User: The target is RusA, a crossover junction endodeoxyribonuclease from Aquificota: MRRREDIVLFLSTLPVPKSNRYIRRKNGQVFKPARVLHWESRALWEIRNQFDGDGFKKPVSVEVYFFLPDRRKRDIDNMLKTLWDILEKANVIANDNLIFATKTVKVPKSGTSGTVIVIKPFRNPKRVIEEYRLHLEEFKKELST

The starting binder is an antibody Fv: VH: EVQLLESGGGLVQPGGSLRLSCAASGFTSSNYTMSWVRQAPGKGLEWVSAINGSGGNTYYADSVKGRFTISRDNSKNTLYLQMNSLRAEDTAVYYCAKGATVLRYWGQGTLVTVSS VL: DIQMTQSPSSLSASVGDRVTITCRASQSMPPIVNWYQQKPGKAPKLLIYAFFILGSGVPSRFSGSGSGTDFTLTISSLQPEDFATYYCQQFNLQGRWTFGQGTKVEIK

Predicted complex (target, then binder):
């Protein structure tokens, strides 16, 4: 298979945290509030205007940059779960279990709100293991000095 | 290997028309956004038009809107730019490029000269 | 339209010099800014995308940075093959691709 291009996506907002995606009614029913449905619709629309090729069906690495408009506390993992679900729903990746590595950064005081996503083929898992081994050997060396 | 080959450039009088083609190979162009970018002699790059993979969304720079039409024939893996009501300021090398957020692959360009 | 203003329009530098090119957006935007290199008589080549990610085969002496309205391309140690014109470019969700005017890098 020939080299697969990186996919670069921009969303104009931050993902709704996972913990806020559902409301439980007194009768036990679970539903998504309108704000969450609106965010999902907008995110899908934005992705479709930026991405119209085949999604990834092989392992990927994903870099995510959350541009924060304010100082409210936001958990990376809650935003990432929402983001992974929308990438799957938009067929950018076939399944979120294809994400073998991730780098996520909250960027404070960015002047705007937004999310940048860079999806790359996950290249050569053996190389990652070898790099880790080399770092471990360097660390052992430092401890003995 | 991705290859993009532009054709259809030439000399045309002001007010005339010309159709550019971009033959794509090494990928299925119907899966990707394609763009036209032009460069006047000795000048910088100017984006002209884009079309998404399905052909459902088209985009134009204000300088060409209403005069130029981007289209694609996915059965031929070919991108087109129909240029009408040509003006001297449309004189440029016209490049075909692949990509949406990032213009990753570029053709070598075709020269359009609009002159009396 | 979002305008991208590059500075300087041209510069002269010696091999080994550190070179910085600046691109300013007319309004604040997320960092979907790309950089292209163009040599005379050739099509542009992708250099940096998503403001800091190196294109395939691009040497590590190239780097990108910036946010908000101000973006930079840096060549840490100029080489003879880096003599070219450099363009920044932005993409926005309103279907606009906008290039800077270009910066010509010449050998002193």
């Amino acid at each position: 298979m020939r080299r697969r291009e990186d996919i670069v996506l921009f969303l104009s907002t931050l993902p709704v945290p996972k913990s806020n995606r559902y409301i439980r009614r007194k009768n036990g029913q679970v539903f998504k509030p309108a704000r969450v449905l609106h965010w999902e619709s907008r995110a899908l629309w934005e992705i479709r205007n930026q991405f119209d090729g085949d999604g990834f069906k092989k392992p990927v690495s994903v870099e995510v940059y959350f541009f924060l408009p304010d100082r409210r506390k936001r958990d990376i993992d809650n935003m990432l779960k929402t983001l992974w679900d929308i990438l799957e729903k938009a067929n950018v990746i076939a399944n979120d279990n294809l994400i073998f590595a991730t780098k996520t950064v909250k960027v404070p005081k960015s002047g705007t709100s937004g999310t940048v996503i860079v999806i790359k083929p996950f290249r050569n898992p053996k190389r990652v293991i070898e790099e880790y081994r080399l770092h471990l050997e360097e660390f052992k060396k430092e401890l003995s000095t | 290997e991705v290859q993009l080959l532009e054709s259809g450039g030439g000399l045309v009088q002001p007010g005339g028309s010309l159709r550019l083609s971009c033959a794509a190979s090494g990928f299925t162009s119907s899966n990707y956004t394609m763009s036209w970018v032009r460069q006047a002699p000795g000048k910088g790059l100017e984006w002209v038009s884009a079309i998404n993979g399905s052909g459902g969304n088209t985009y134009y720079a204000d300088s060409v809107k209403g005069r130029f039409t981007i289209s694609r024939d996915n059965s031929k893996n070919t991108l087109y730019l129909q240029m009408n009501s040509l003006r001297a300021e449309d004189t440029a090398v016209y490049y075909c490029a692949k990509g949406a957020t990032v213009l990753r692959y570029w053709g070598q360009g075709t020269l359009v000269t609009v002159s009396s | 339209d979002i305008q991208m203003t590059q500075s300087p329009s041209s510069l002269s530098a010696s091999v080994g010099d550190r070179v910085t090119i600046t691109c300013r957006a007319s309004q604040s935007m997320p960092p979907i800014v790309n950089w292209y290199q163009q040599k005379p008589g050739k099509a542009p080549k992708l250099l940096i995308y998503a403001f800091f990610i190196l294109g395939s085969g691009v040497p590590s002496r190239f780097s990108g940075s910036g946010s908000g309205t101000d973006f930079t391309l840096t060549i840490s140690s100029l080489q003879p093959e880096d003599f070219a014109t450099y363009y920044c470019q932005q993409f926005n969700l309103q279907g606009r691709w906008t290039f800077g005017q270009g910066t010509k890098v010449e050998i002193k």

How does it sit on the target?

Reply: All structures and outcomes here are computed predictions, and none has been confirmed by experiment. Numbering runs sequentially along each chain. Binder residues are marked heavy or light, and unmarked ones belong to the target.

Heavy CDR3 lies against V8 and Q50, with heavy K98 and heavy R104 forming salt bridges to E5. Heavy CDR1 and CDR2 hydrogen-bond to the loop at D52 and G53. Light P30, light I32 and light L93 gather around F10, while light CDR2 rests on Y65 and V118.

User: What does light P30L + light P31L do?

Reply: The design ranks about level with the start, which remains the incumbent. In CDR1, light L30 keeps the proline's contact with F10 and adds S12, while light L31 only grazes F10. These small additions bring no predicted benefit.

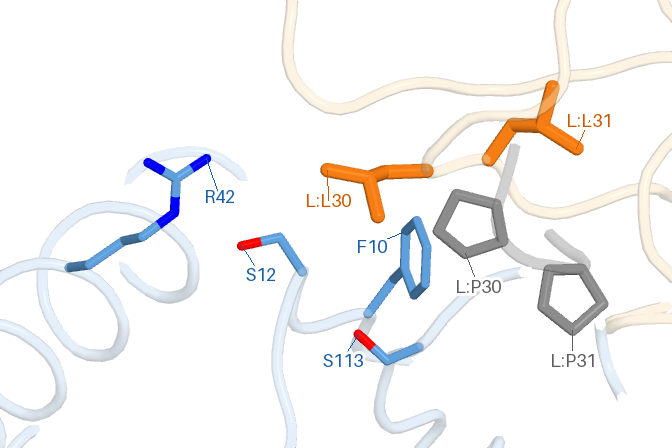
Light P30L + light P31L near target F10 and S12, with the old binder overlaid on the new pose, old side chains gray, new ones orange and target residues blue. The close-ups each come from a single predicted structure, whose polar contacts are dashed; some don't hold up in repeat predictions, and the text doesn't count them.

User: And heavy N31Y?

Reply: Predicted binding is essentially unchanged, so the start stays. The CDR1 tyrosine preserves the backbone hydrogen bond with G53 and also bonds to D54. Elsewhere, heavy R104 loses its bond to D6 and light I53 leaves V118, which may offset the gain.

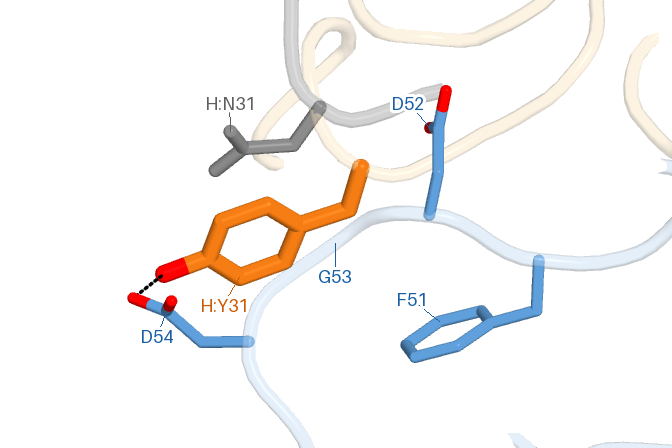
Heavy N31Y beside target D52, G53 and D54.

User: What about light F52M + light I53M?

Reply: It comes out even in the prediction and is not kept. In CDR2, light M52 lies against Y65 as the phenylalanine does. Light M53 exchanges packing against V118 for glancing contacts with E63, Y65, V118 and K120. This patch seems to tolerate other hydrophobic side chains.

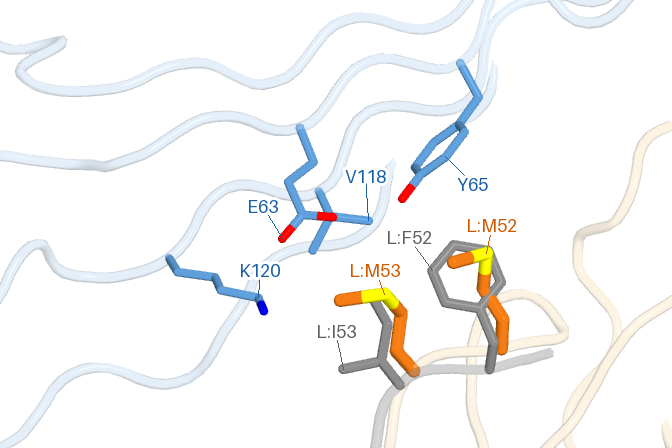
Light F52M + light I53M with target E63, Y65, V118 and K120.

User: How does light M29G + light G95M fare?

Reply: It ranks far higher and becomes the incumbent. Light M29 in CDR1 only brushes T112, and the glycine has no steady contact. In CDR3, light M95 reaches helix residue N49, where glycine offers no side chain.

The pose also shifts. Heavy F27 and heavy Y32 settle against E5 and heavy N31 bonds to the D54 backbone, while losses include the heavy Y59 bond to N49 and the heavy K98 salt bridge. The new glycine may let the binder reseat, and the new methionine may brace it, but neither substitution is tested alone.

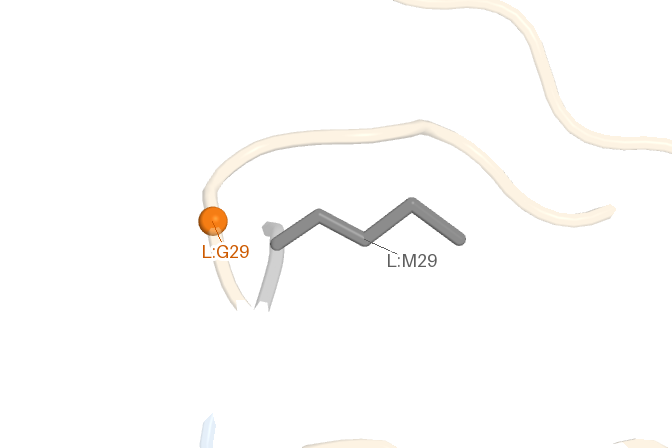
Light M29G, with the old binder overlaid on the new pose and no target residue near enough to draw.

User: What happens with light L93F + light M95N?

Reply: Predicted affinity is lower than the incumbent's, so both are dropped. Light F93 retains F10, E46 and Q50 and gains W45 and N49, but loses S12. The shorter, polar light N95 gives up N49, and heavy T101 moves from V8 toward F10. Losing the methionine may be the cost, though the bulkier ring could also be responsible.

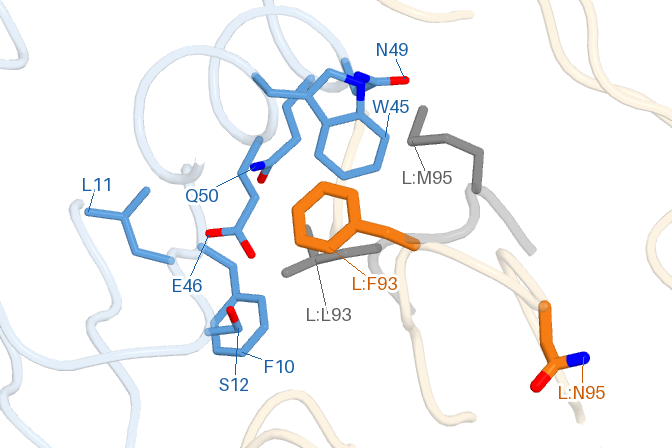
Light L93F + light M95N near target F10, S12, W45, E46, N49 and Q50.

User: And heavy Y59N + light F52V?

Reply: This pair ranks lower, and the incumbent stands. Heavy Y59 in CDR2 has only a faint contact with N49 to lose. Light F52, however, now spans Y65, F67 and V107, and valine reaches only F67. Reduced cover of these hydrophobic strand residues is a plausible cause, although light M95 also slips off N49.

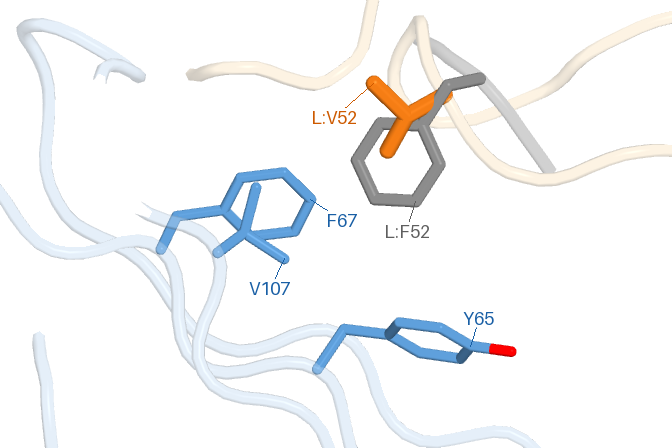
Light F52V facing target Y65, F67 and V107.

User: What does light I32L + light A50I give?

Reply: It comes out behind in the prediction and is set aside. Light L32 still meets F10, and light I50 in CDR2 adds V8 to the alanine's contact with V116. But heavy F27 and heavy Y32 stop packing against E5, and heavy S54 loses a hydrogen bond to D52. The altered bulk may disturb the heavy chain's seating.

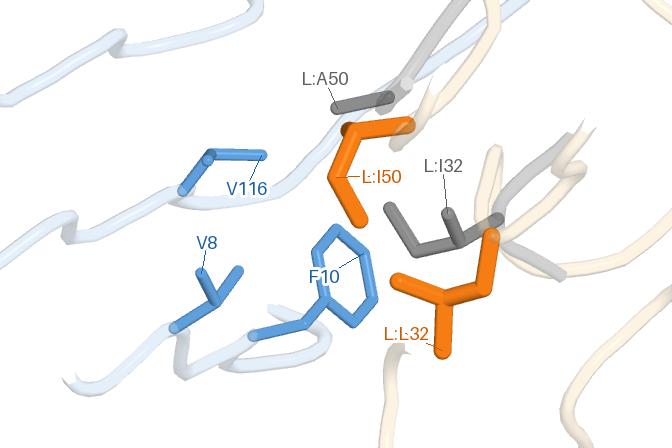
Light I32L + light A50I with target V8, F10 and V116.

User: How about heavy T33V?

Reply: Predicted binding is stronger, making this the incumbent. The CDR1 threonine bonds to D52 in the starting pose, but in the shifted one it merely skims Q50. Valine replaces its hydroxyl with a methyl and sits firmly against Q50. A nonpolar group of similar size apparently suits this spot, even though heavy F27 loses E5.

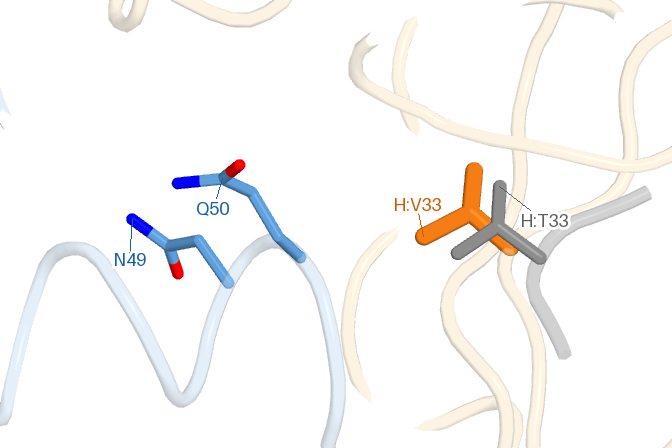
Heavy T33V beside target N49 and Q50.

User: And heavy G26I + light I32V?

Reply: The ranking hardly moves, so neither is carried forward. Heavy I26 in CDR1 loses the glycine's faint contacts with R2 and R3, while light V32 still reaches F10. Nearby changes may cancel: heavy Y32 gains I7 and heavy K98 regains its salt bridge, but heavy V2 leaves E5 and heavy Y105 loses its bond there.

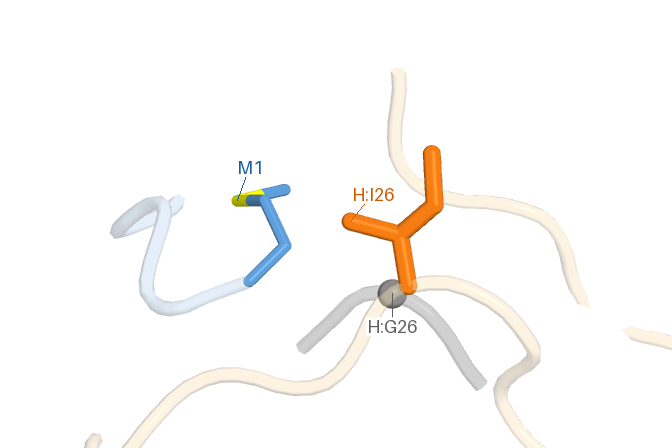
Heavy G26I near target M1.

User: What about light I53L?

Reply: Predicted affinity is about the same, and the incumbent stays. Either isomer rests against Y65, and light Y49 losing V118 carries no evident penalty.

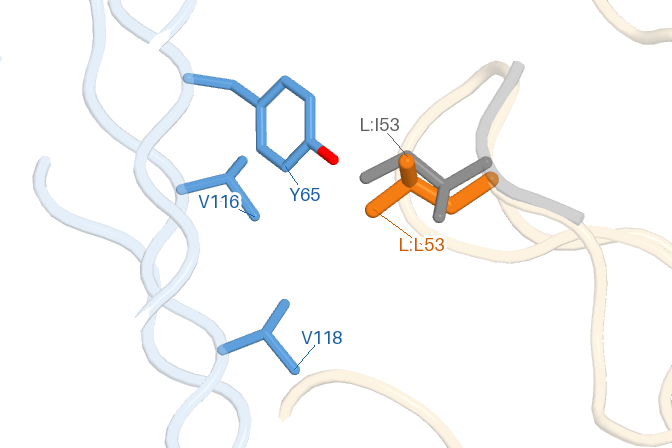
Light I53L with target Y65, V116 and V118.

User: What does heavy G53R do?

Reply: The design ranks lower and is not kept. The CDR2 arginine preserves the backbone bond to D52, adds further contact there and forms a salt bridge with D54. Yet heavy N31 loses its packing against target G53 and its bond to the D54 backbone, and heavy V2 leaves E5. The charge suits this acidic loop, but the long side chain may displace a useful neighbour.

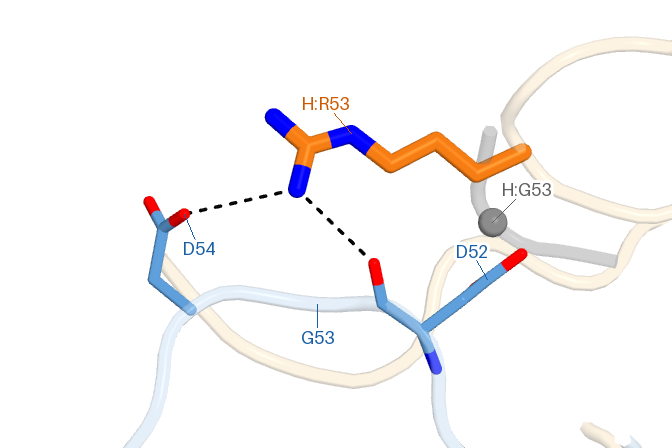
Heavy G53R beside target D52, G53 and D54.

User: How does heavy N52F + heavy Y59W compare?

Reply: Predicted binding is weaker, so the incumbent holds. In CDR2, heavy F52 touches N49 and D52 but cannot make the asparagine's hydrogen bond to D52. Heavy W59 loses the tyrosine's slight contact with N49, and heavy V33 comes away from Q50. Depriving a carboxylate of a polar partner may hurt, though the pair does not isolate that effect.

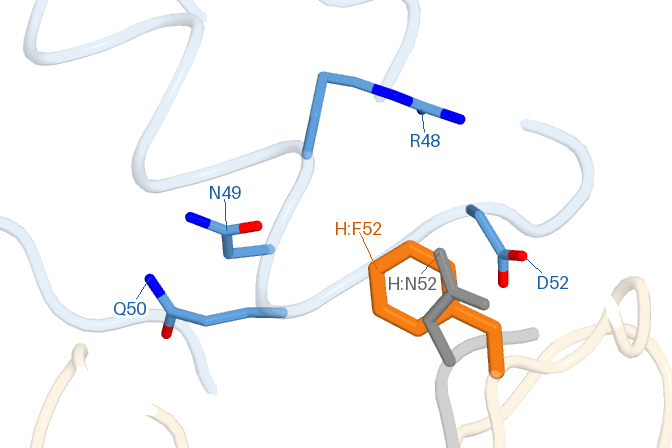
Heavy N52F near target R48, N49, Q50 and D52.

User: And heavy S30A + light F51Q?

Reply: It ranks alongside the incumbent without replacing it. Heavy S30 only grazes D52 and G53, and alanine still grazes G53. Light F51 lies against F67 and T112, whereas glutamine just brushes F67. That ring seems dispensable, unless heavy F27 returning to E5 compensates.

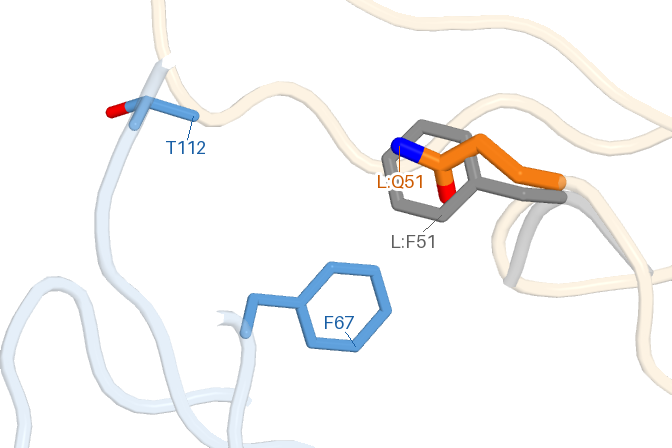
Light F51Q with target F67 and T112.

User: What happens with heavy T101V + light P31S?

Reply: It comes out ahead in the prediction and becomes the incumbent. In CDR3, heavy T101 touches V8 and hydrogen-bonds to its backbone and to Q50. Valine gives up those bonds and lies along V8, L9 and F10. Light S31 trades the proline's faint contact with T112 for one with F10, while light P30 gains S12 and heavy K98 regains its salt bridge to E5. A better match to the hydrophobic strand is a likely contributor, but the serine may share the credit.

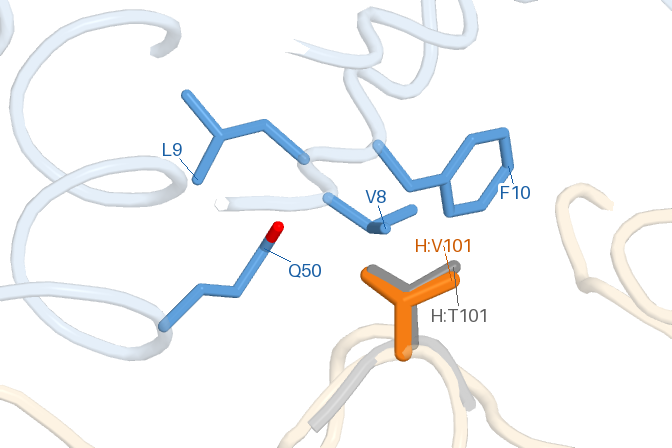
Heavy T101V with target V8, L9, F10 and Q50.

User: Which design is best overall?

Reply: The one carrying heavy T33V + heavy T101V + light M29G + light P31S + light G95M. It ranks far higher than the start, and its interface is confidently predicted.

Its sequence is: VH: EVQLLESGGGLVQPGGSLRLSCAASGFTSSNYVMSWVRQAPGKGLEWVSAINGSGGNTYYADSVKGRFTISRDNSKNTLYLQMNSLRAEDTAVYYCAKGAVVLRYWGQGTLVTVSS VL: DIQMTQSPSSLSASVGDRVTITCRASQSGPSIVNWYQQKPGKAPKLLIYAFFILGSGVPSRFSGSGSGTDFTLTISSLQPEDFATYYCQQFNLQMRWTFGQGTKVEIK

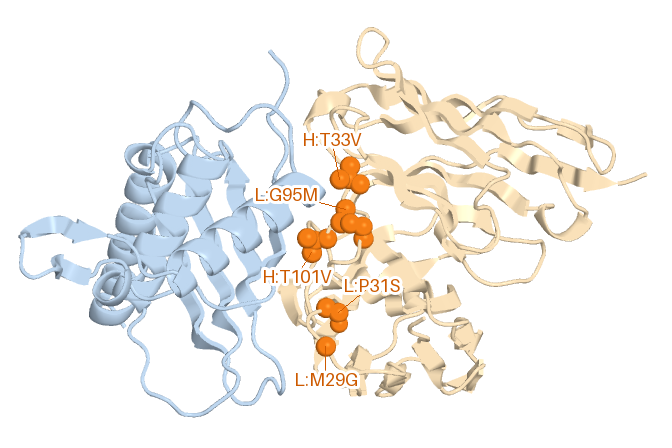
The whole final complex, with the target pale blue, the binder pale orange and side chains that differ from the start as orange spheres.

User: What does this target want from a binder?

Reply: The predictions favor hydrophobic cover of its strands: heavy V101, heavy V102, light I32 and light F91 over V8 to F10, and light F52 across Y65, F67 and V107. Along the helix they favor nonpolar side chains, with heavy V33 at Q50, light L93 at E46 and light M95 at N49, the last introduced together with light G29. The acidic residues take polar partners: heavy N52 and heavy S54 at D52, and heavy K98 and heavy Y105 at E5.

The predictions disfavor arginine at heavy 53. From paired substitutions, they also caution against extra bulk at heavy 52, light 50 or light 93, and against valine at light 52 or asparagine at light 95. A new contact can cost existing ones elsewhere, so each substitution needs judging across the whole interface.